Substitutions in a minibinder against a TIGR01777 family protein

The starting design was a 76-residue minibinder modelled against a TIGR01777 family protein from Flavobacteriales, with its first helix on the target's surface and its fourth strand paired with the target's N-terminal strand. All structures and binding outcomes here were computed, and none was measured.

Target: MRKIALRTSIVLGNNGGAFPKLKAITKLGLGGKQGRGNQNISWIHIEDFCKTIEFIINDENISGPINITAPNPLHNEDFMKKLRQQMKIPFGLNAPVWQLEIASIFLKTETELLIKSRNVYPEKLLQYGFEFKYPIIESTFKDLA

Starting design: ELQVELYIKAFKRAMSKLGGEDIENIPMSIKEDKDGDIIVTLIAKFRKKNKKEEIELYIYPDDDDDLEMVLSIKKN

Predicted structure:
């Protein structure tokens, strides 16, 4: 028996999760920094997320905890700036924590995904030879945004 | 929530690429532990070169309320 604990990051995709909501607020001109803006965002493209599951199942030598994240985390401010740039939205109002908490009551969104700082690196994935299709946020946004 | 749906979709997609059986009808169990936390279990089976493999997926919150995803793979 082989057990693998997948320590996932924010999965970016258009068919669920936080990313459709991030695009919606950005399109409305509200895509400035979220909270303090200096928190690190660890993320992974949905395509790479699926590939990591497939990769782990096929490699019988992989076991135990493994970080499922792209190797290039970045600050929330830069994340949101690059998202605005890809969507060609020239303006973005900042979203302080209290505004996110109010929105989460009405929109049933997970505020903690936007505020928690997570600087996670995929050491085991890389050691086992996993190759990311979308290792940087710019190519991810070019595909998804 | 929405993250759980992404994890389930990704698991099903991986199983489909691996030649999994009855991807649309993978048994799913939703249980509540004694602390009130929700545990989702999926059990997928597939056959590879005359060997049956069974993969169990567990999705549950950890102590920080982050979702943890555990794969348990058994070869016969």

Along the binder's helix, L6, Y7, A10, A14 and L18 covered a mostly nonpolar surface that included target V11, F49, C50, I53 and I57. Binder R13 and K17 formed salt bridges with target E47 and E54. In the fourth strand, binder M69, L71 and I73 made backbone hydrogen bonds to target L6, I4 and R2, respectively. Each trial was compared with the parent sequence, the best design up to that point.

Trial 1 made D66E and V70E, and predicted affinity was essentially unchanged. The longer acid at binder loop position 66 kept the salt bridges to target K116 and R118. Strand position 70 gave up its packing on target A5, a contact that appeared dispensable. The parent sequence was retained.

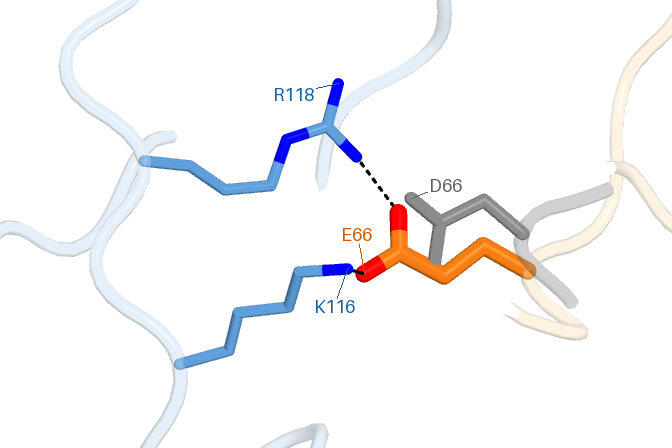
D66E beside target K116 and R118, with the old side chain gray, the new one orange and target residues blue. Dashes in these pictures mark polar contacts in a single prediction; only those that persist from model to model count as bonds in the text.

In trial 2, L71K with K75Y was predicted to weaken binding. Binder position 71 lost its backbone bond to target I4 and its packing on target L6, while position 75 lost its salt bridge to target E60. The pose shifted, and binder M69 also came unpaired. A charge on the strand's nonpolar face was a plausible cause, though neither substitution was tested alone.

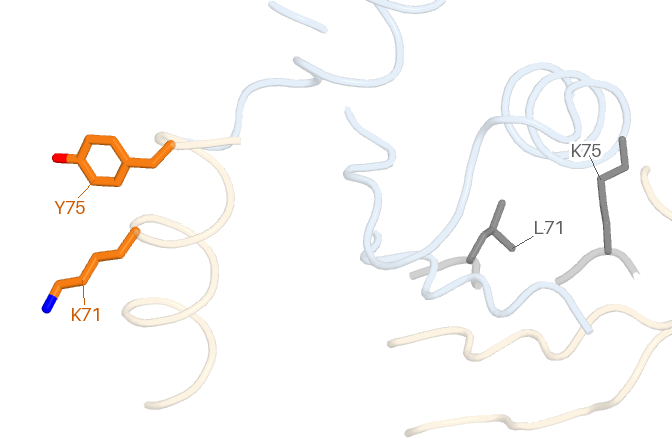
L71K and K75Y, with the old binder laid onto the new pose and no target residue near enough to draw.

Trial 3 combined L6H and D64E, which were computed to be neutral. In the binder's helix, histidine kept the leucine's packing on target V11 and G16, reached I46 and hydrogen-bonded to the G16 backbone. Binder loop position 64 lost its backbone hydrogen bond to target K116. Gain and loss may have cancelled, and the pair was not kept.

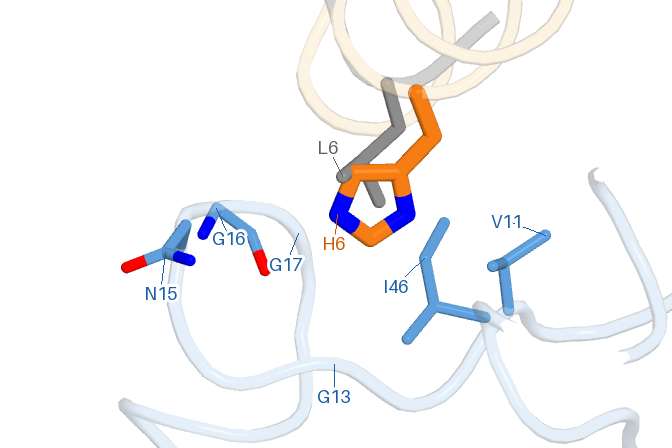
L6H among target V11, G13, N15, G16, G17 and I46.

Q3M and D66E, in trial 4, were predicted to be harmless but no improvement. The binder's glutamine had only grazed target V11, whereas the greasier methionine packed against V11 and G17. Binder E66 held target K116 but not R118, and binder K17 lost its salt bridge. The parent sequence stood.

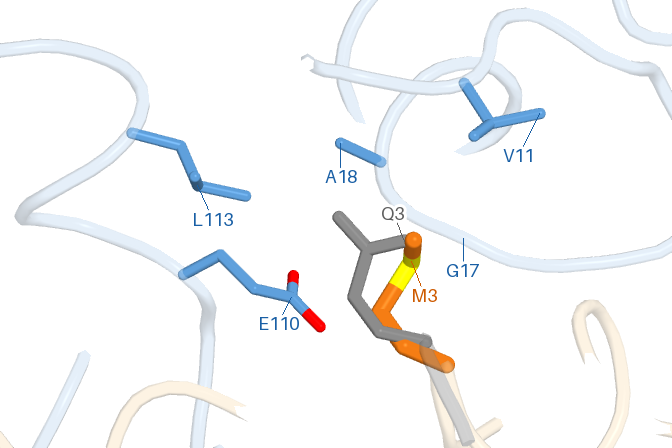
Q3M near target V11, G17, A18, E110 and L113.

Trial 5 introduced Q3H and I73R, and predicted affinity decreased. Binder H3 merely brushed target E110 and L113. The bigger structural change was at binder position 73, where isoleucine had paired with target R2 and packed on R2 and I57, and arginine found no lasting contact. A positive charge probably suited this spot poorly, beside both a nonpolar residue and another arginine.

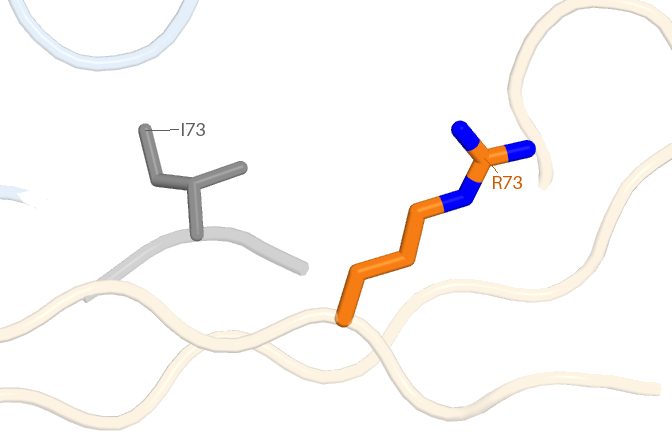
I73R, with the old binder laid onto the new pose and no target residue within drawing range.

For trial 6, D66W with L71K was disfavored by the calculation. Tryptophan traded the binder loop's salt bridges for packing on target R7 and P65. As in trial 2, binder K71 detached, the pose moved and binder M69 lost its pairing with target L6. The same disruption with a different partner substitution strengthened the suspicion against lysine at 71.

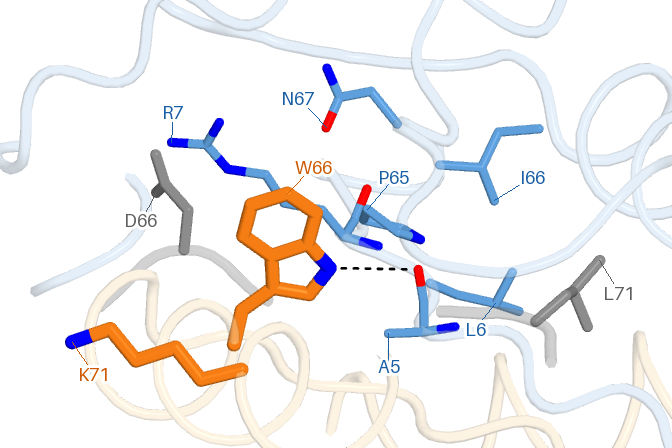
D66W and L71K with target A5, L6, R7, P65, I66 and N67, the old binder laid onto the new pose.

Trial 7 brought together K9H, F11Y and I73K, which were predicted to be very harmful. No reliable bound arrangement emerged, so new contacts could not be read. In the parent sequence, binder K9 had bonded to the backbone of target N15, F11 had skimmed target I53, and I73 had held the end of the strand pairing. Another positive charge at 73 was a suspect, but the three effects could not be separated.

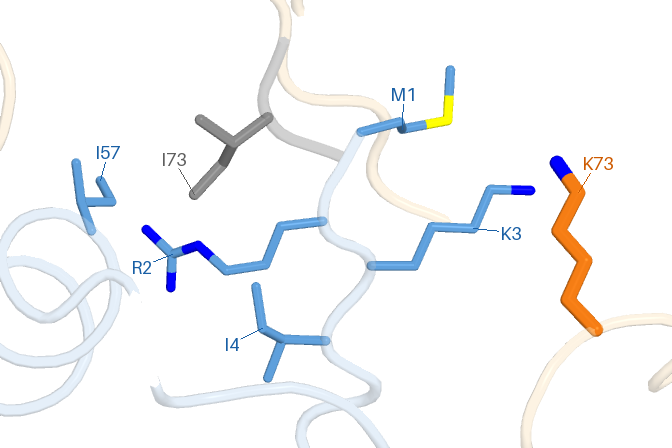
I73K with target M1, R2, K3, I4 and I57, the variant laid onto the earlier design's pose.

With A10S and L67F in trial 8, predicted binding stayed about level. Serine in the binder's helix still packed on target F49 but no longer on C50, so a small polar residue seemed tolerable there. Phenylalanine in the binder's loop made as little contact with target T8 as leucine had. Neither was carried forward.

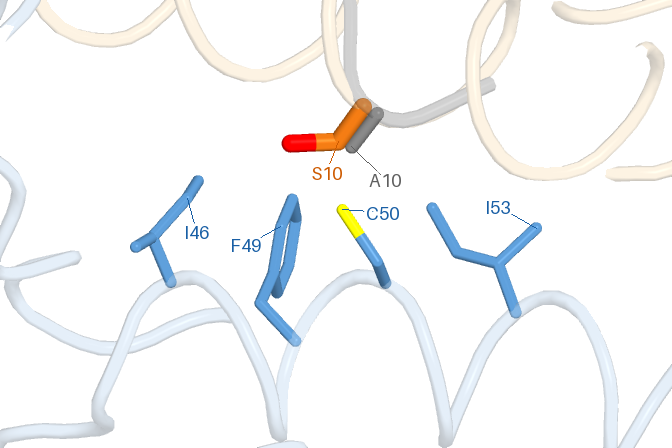
A10S facing target I46, F49, C50 and I53.

Trial 9, K9T with E68Q, was also computed to be neutral. The short threonine lost the binder lysine's hydrogen bond to the backbone of target N15, and binder strand position 68 lost only glancing contacts with target A5 and L6. Neither interaction seemed essential, and the parent sequence remained.

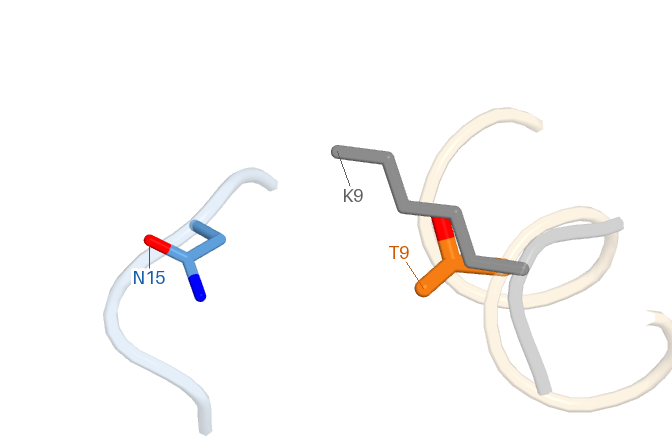
K9T beside target N15.

L2Q and A14D, in trial 10, were computed to be unfavorable. Binder Q2 gained a hydrogen bond to the backbone of target K108. In the helix, binder A14 had packed on target I53 and E54; aspartate lay against C50 and I53 with its charge close to E54. Repulsion and the cost of shielding an acid from water probably outweighed the new bond.

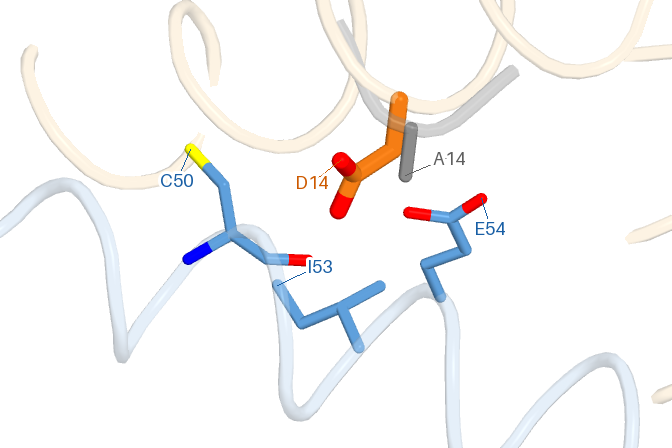
A14D against target C50, I53 and E54.

Trial 11 made L71M and K75I with little change in predicted affinity. Binder M71 now paired with target L6 and packed on L6 and I53, as binder M69 had at the start. Binder I75 took up the contacts with target R2 and I57 first made by I73. The strand had apparently slid by two residues, presenting the same kinds of side chain to the same sites. The variant was not adopted.

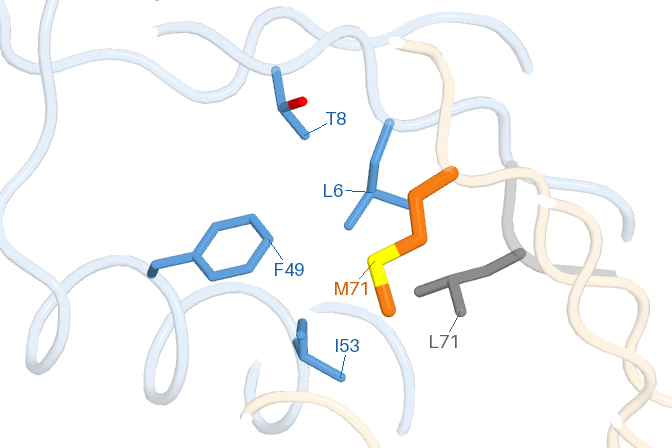
L71M with target L6, T8, F49 and I53, the old binder laid onto the new pose.

In trial 12, L67I, E68M and I73R were predicted to weaken binding. Binder I67 remained peripheral and M68 packed on target A5. This time binder R73 found a salt bridge with target E60, while binder K75 lost its own. Position 73 again gave up its backbone pairing and its packing on target I57, which the salt bridge apparently could not replace.

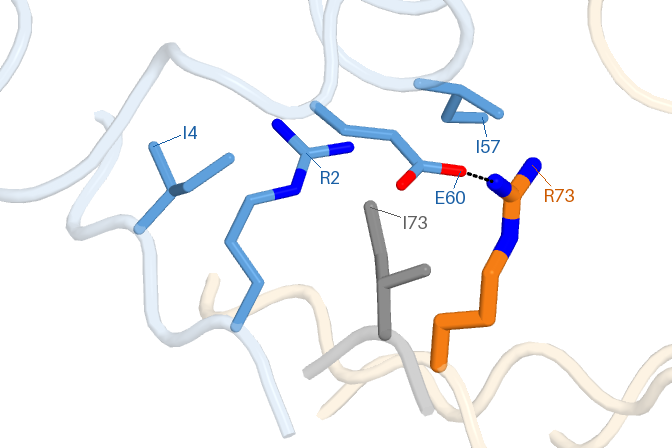
I73R near target R2, I4, I57 and E60.

Trial 13 paired A14E with F46W, and predicted affinity fell. Tryptophan on the binder's second strand packed on target I57, as phenylalanine had. Binder E14 repeated the aspartate's close approach to target E54, and binder K17 stopped packing on that residue. The acid was the likelier culprit.

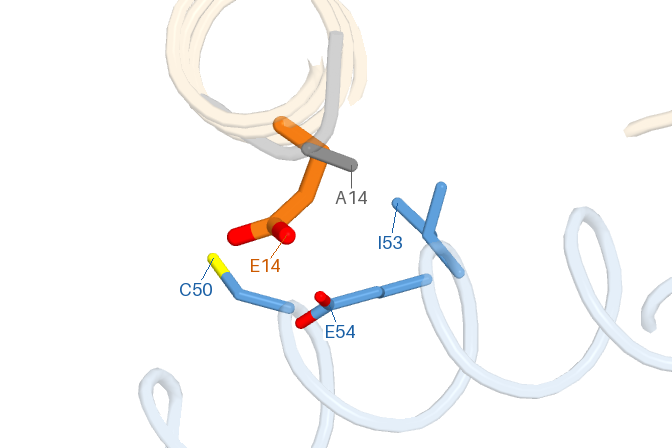
A14E against target C50, I53 and E54.

R13K, K17R and F46Y, in trial 14, were predicted to strengthen binding. Binder position 13 kept its packing on target C50 but lost the salt bridge to E47. Binder R17 now bridged both target E47 and E54, plausibly helped by arginine's broad charged group, and Y46 preserved the packing on target I57. No single substitution could be credited, and all three entered the parent sequence.

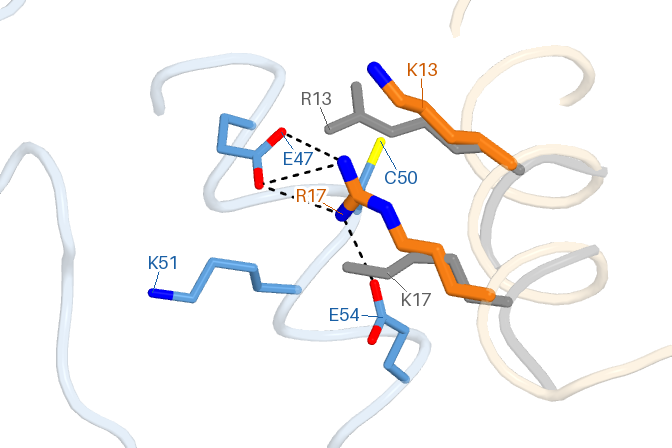
K17R and R13K with target E47, C50, K51 and E54.

Trial 15 added K9E and Y58V, and predicted affinity increased. Binder E9 hydrogen-bonded to target N15, whose backbone the lysine had contacted, and binder R17 gained packing on target C50. Position 58, on the binder's third strand, had no lasting target contact before or after. These modest changes did not clearly explain the gain. Both substitutions were carried forward.

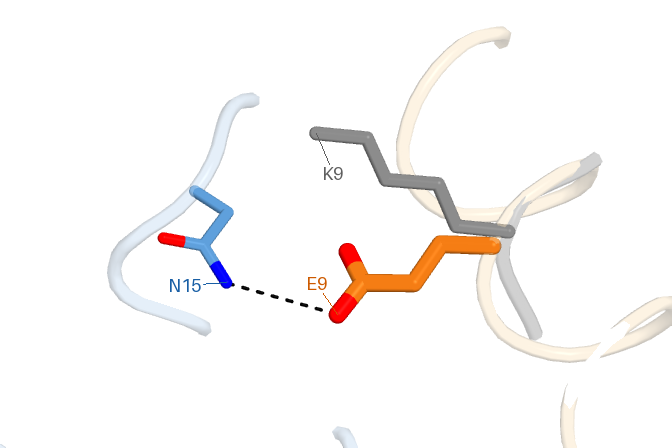
K9E beside target N15.

In trial 16, Q3D with E68P was strongly disfavored by the calculation. Binder D3 gained packing and a hydrogen bond at target G17, but position 68 lost the hydrogen bond it made to target T8 in the parent sequence. The pose shifted and binder M69 came unpaired from target L6. Proline lacks a backbone NH and fits strands poorly, so it probably disturbed the pairing next door.

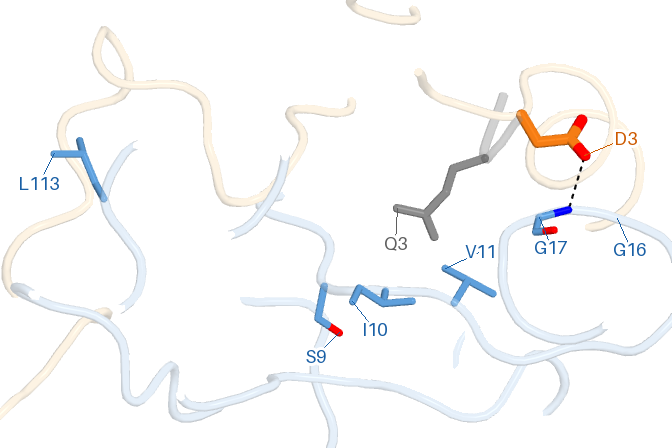
Q3D near target S9, I10, V11, G16, G17 and L113.

Trial 17 made E1Q and A10G, which were predicted to be helpful. Glutamine removed a negative charge from the binder's tip, which only grazed target E110. Binder G10 touched target F49 and C50 more lightly than alanine had. Elsewhere, binder L6 gained packing on target G13 and F11 on target I53, while Y7 lost its hydrogen bond to target T8 and K13 its packing on C50. Removing a methyl group may have let the helix settle differently, though the contacts left the cause uncertain. Both substitutions were kept.

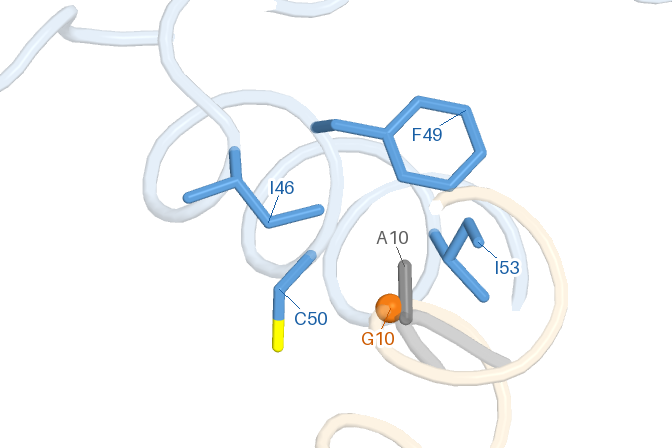
A10G facing target I46, F49, C50 and I53.

The variant from trial 17 was the best overall and was predicted to bind far better than the start, with a confidently modelled interface. It carried E1Q, K9E, A10G, R13K, K17R, F46Y and Y58V.

Final design: QLQVELYIEGFKKAMSRLGGEDIENIPMSIKEDKDGDIIVTLIAKYRKKNKKEEIELVIYPDDDDDLEMVLSIKKN

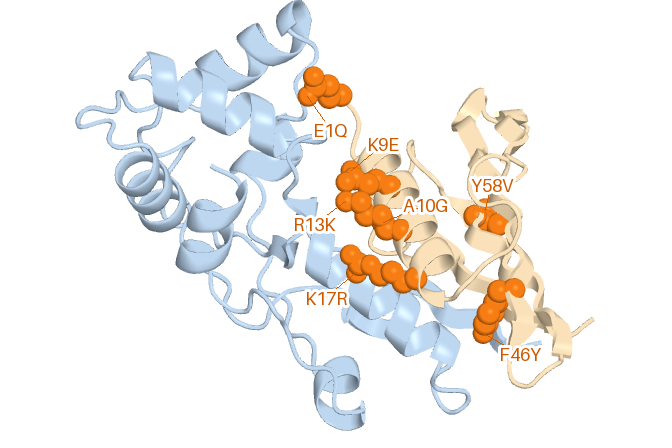
The final complex, with the target pale blue, the binder pale orange and side chains that differ from the start as orange spheres.

For this target, the predictions favored a strand paired with target R2, I4 and L6, carrying nonpolar side chains at binder positions 69, 71 and 73. Alongside it they favored a helix with binder L6, Y7, F11 and L18 covering the nonpolar surface from target V11 to I57, and small residues at 10 and 14. The best design also had an aromatic at binder 46 on target I57, a hydrogen-bonding residue at 9 by target N15, and arginine at 17 bridging target E47 and E54. Binder positions 64, 66, 67 and 70 tolerated some change. The calculation disfavored every variant with lysine at binder 71, a positive charge at 73, an acid at 14 or proline at 68, although each was tested only alongside other substitutions.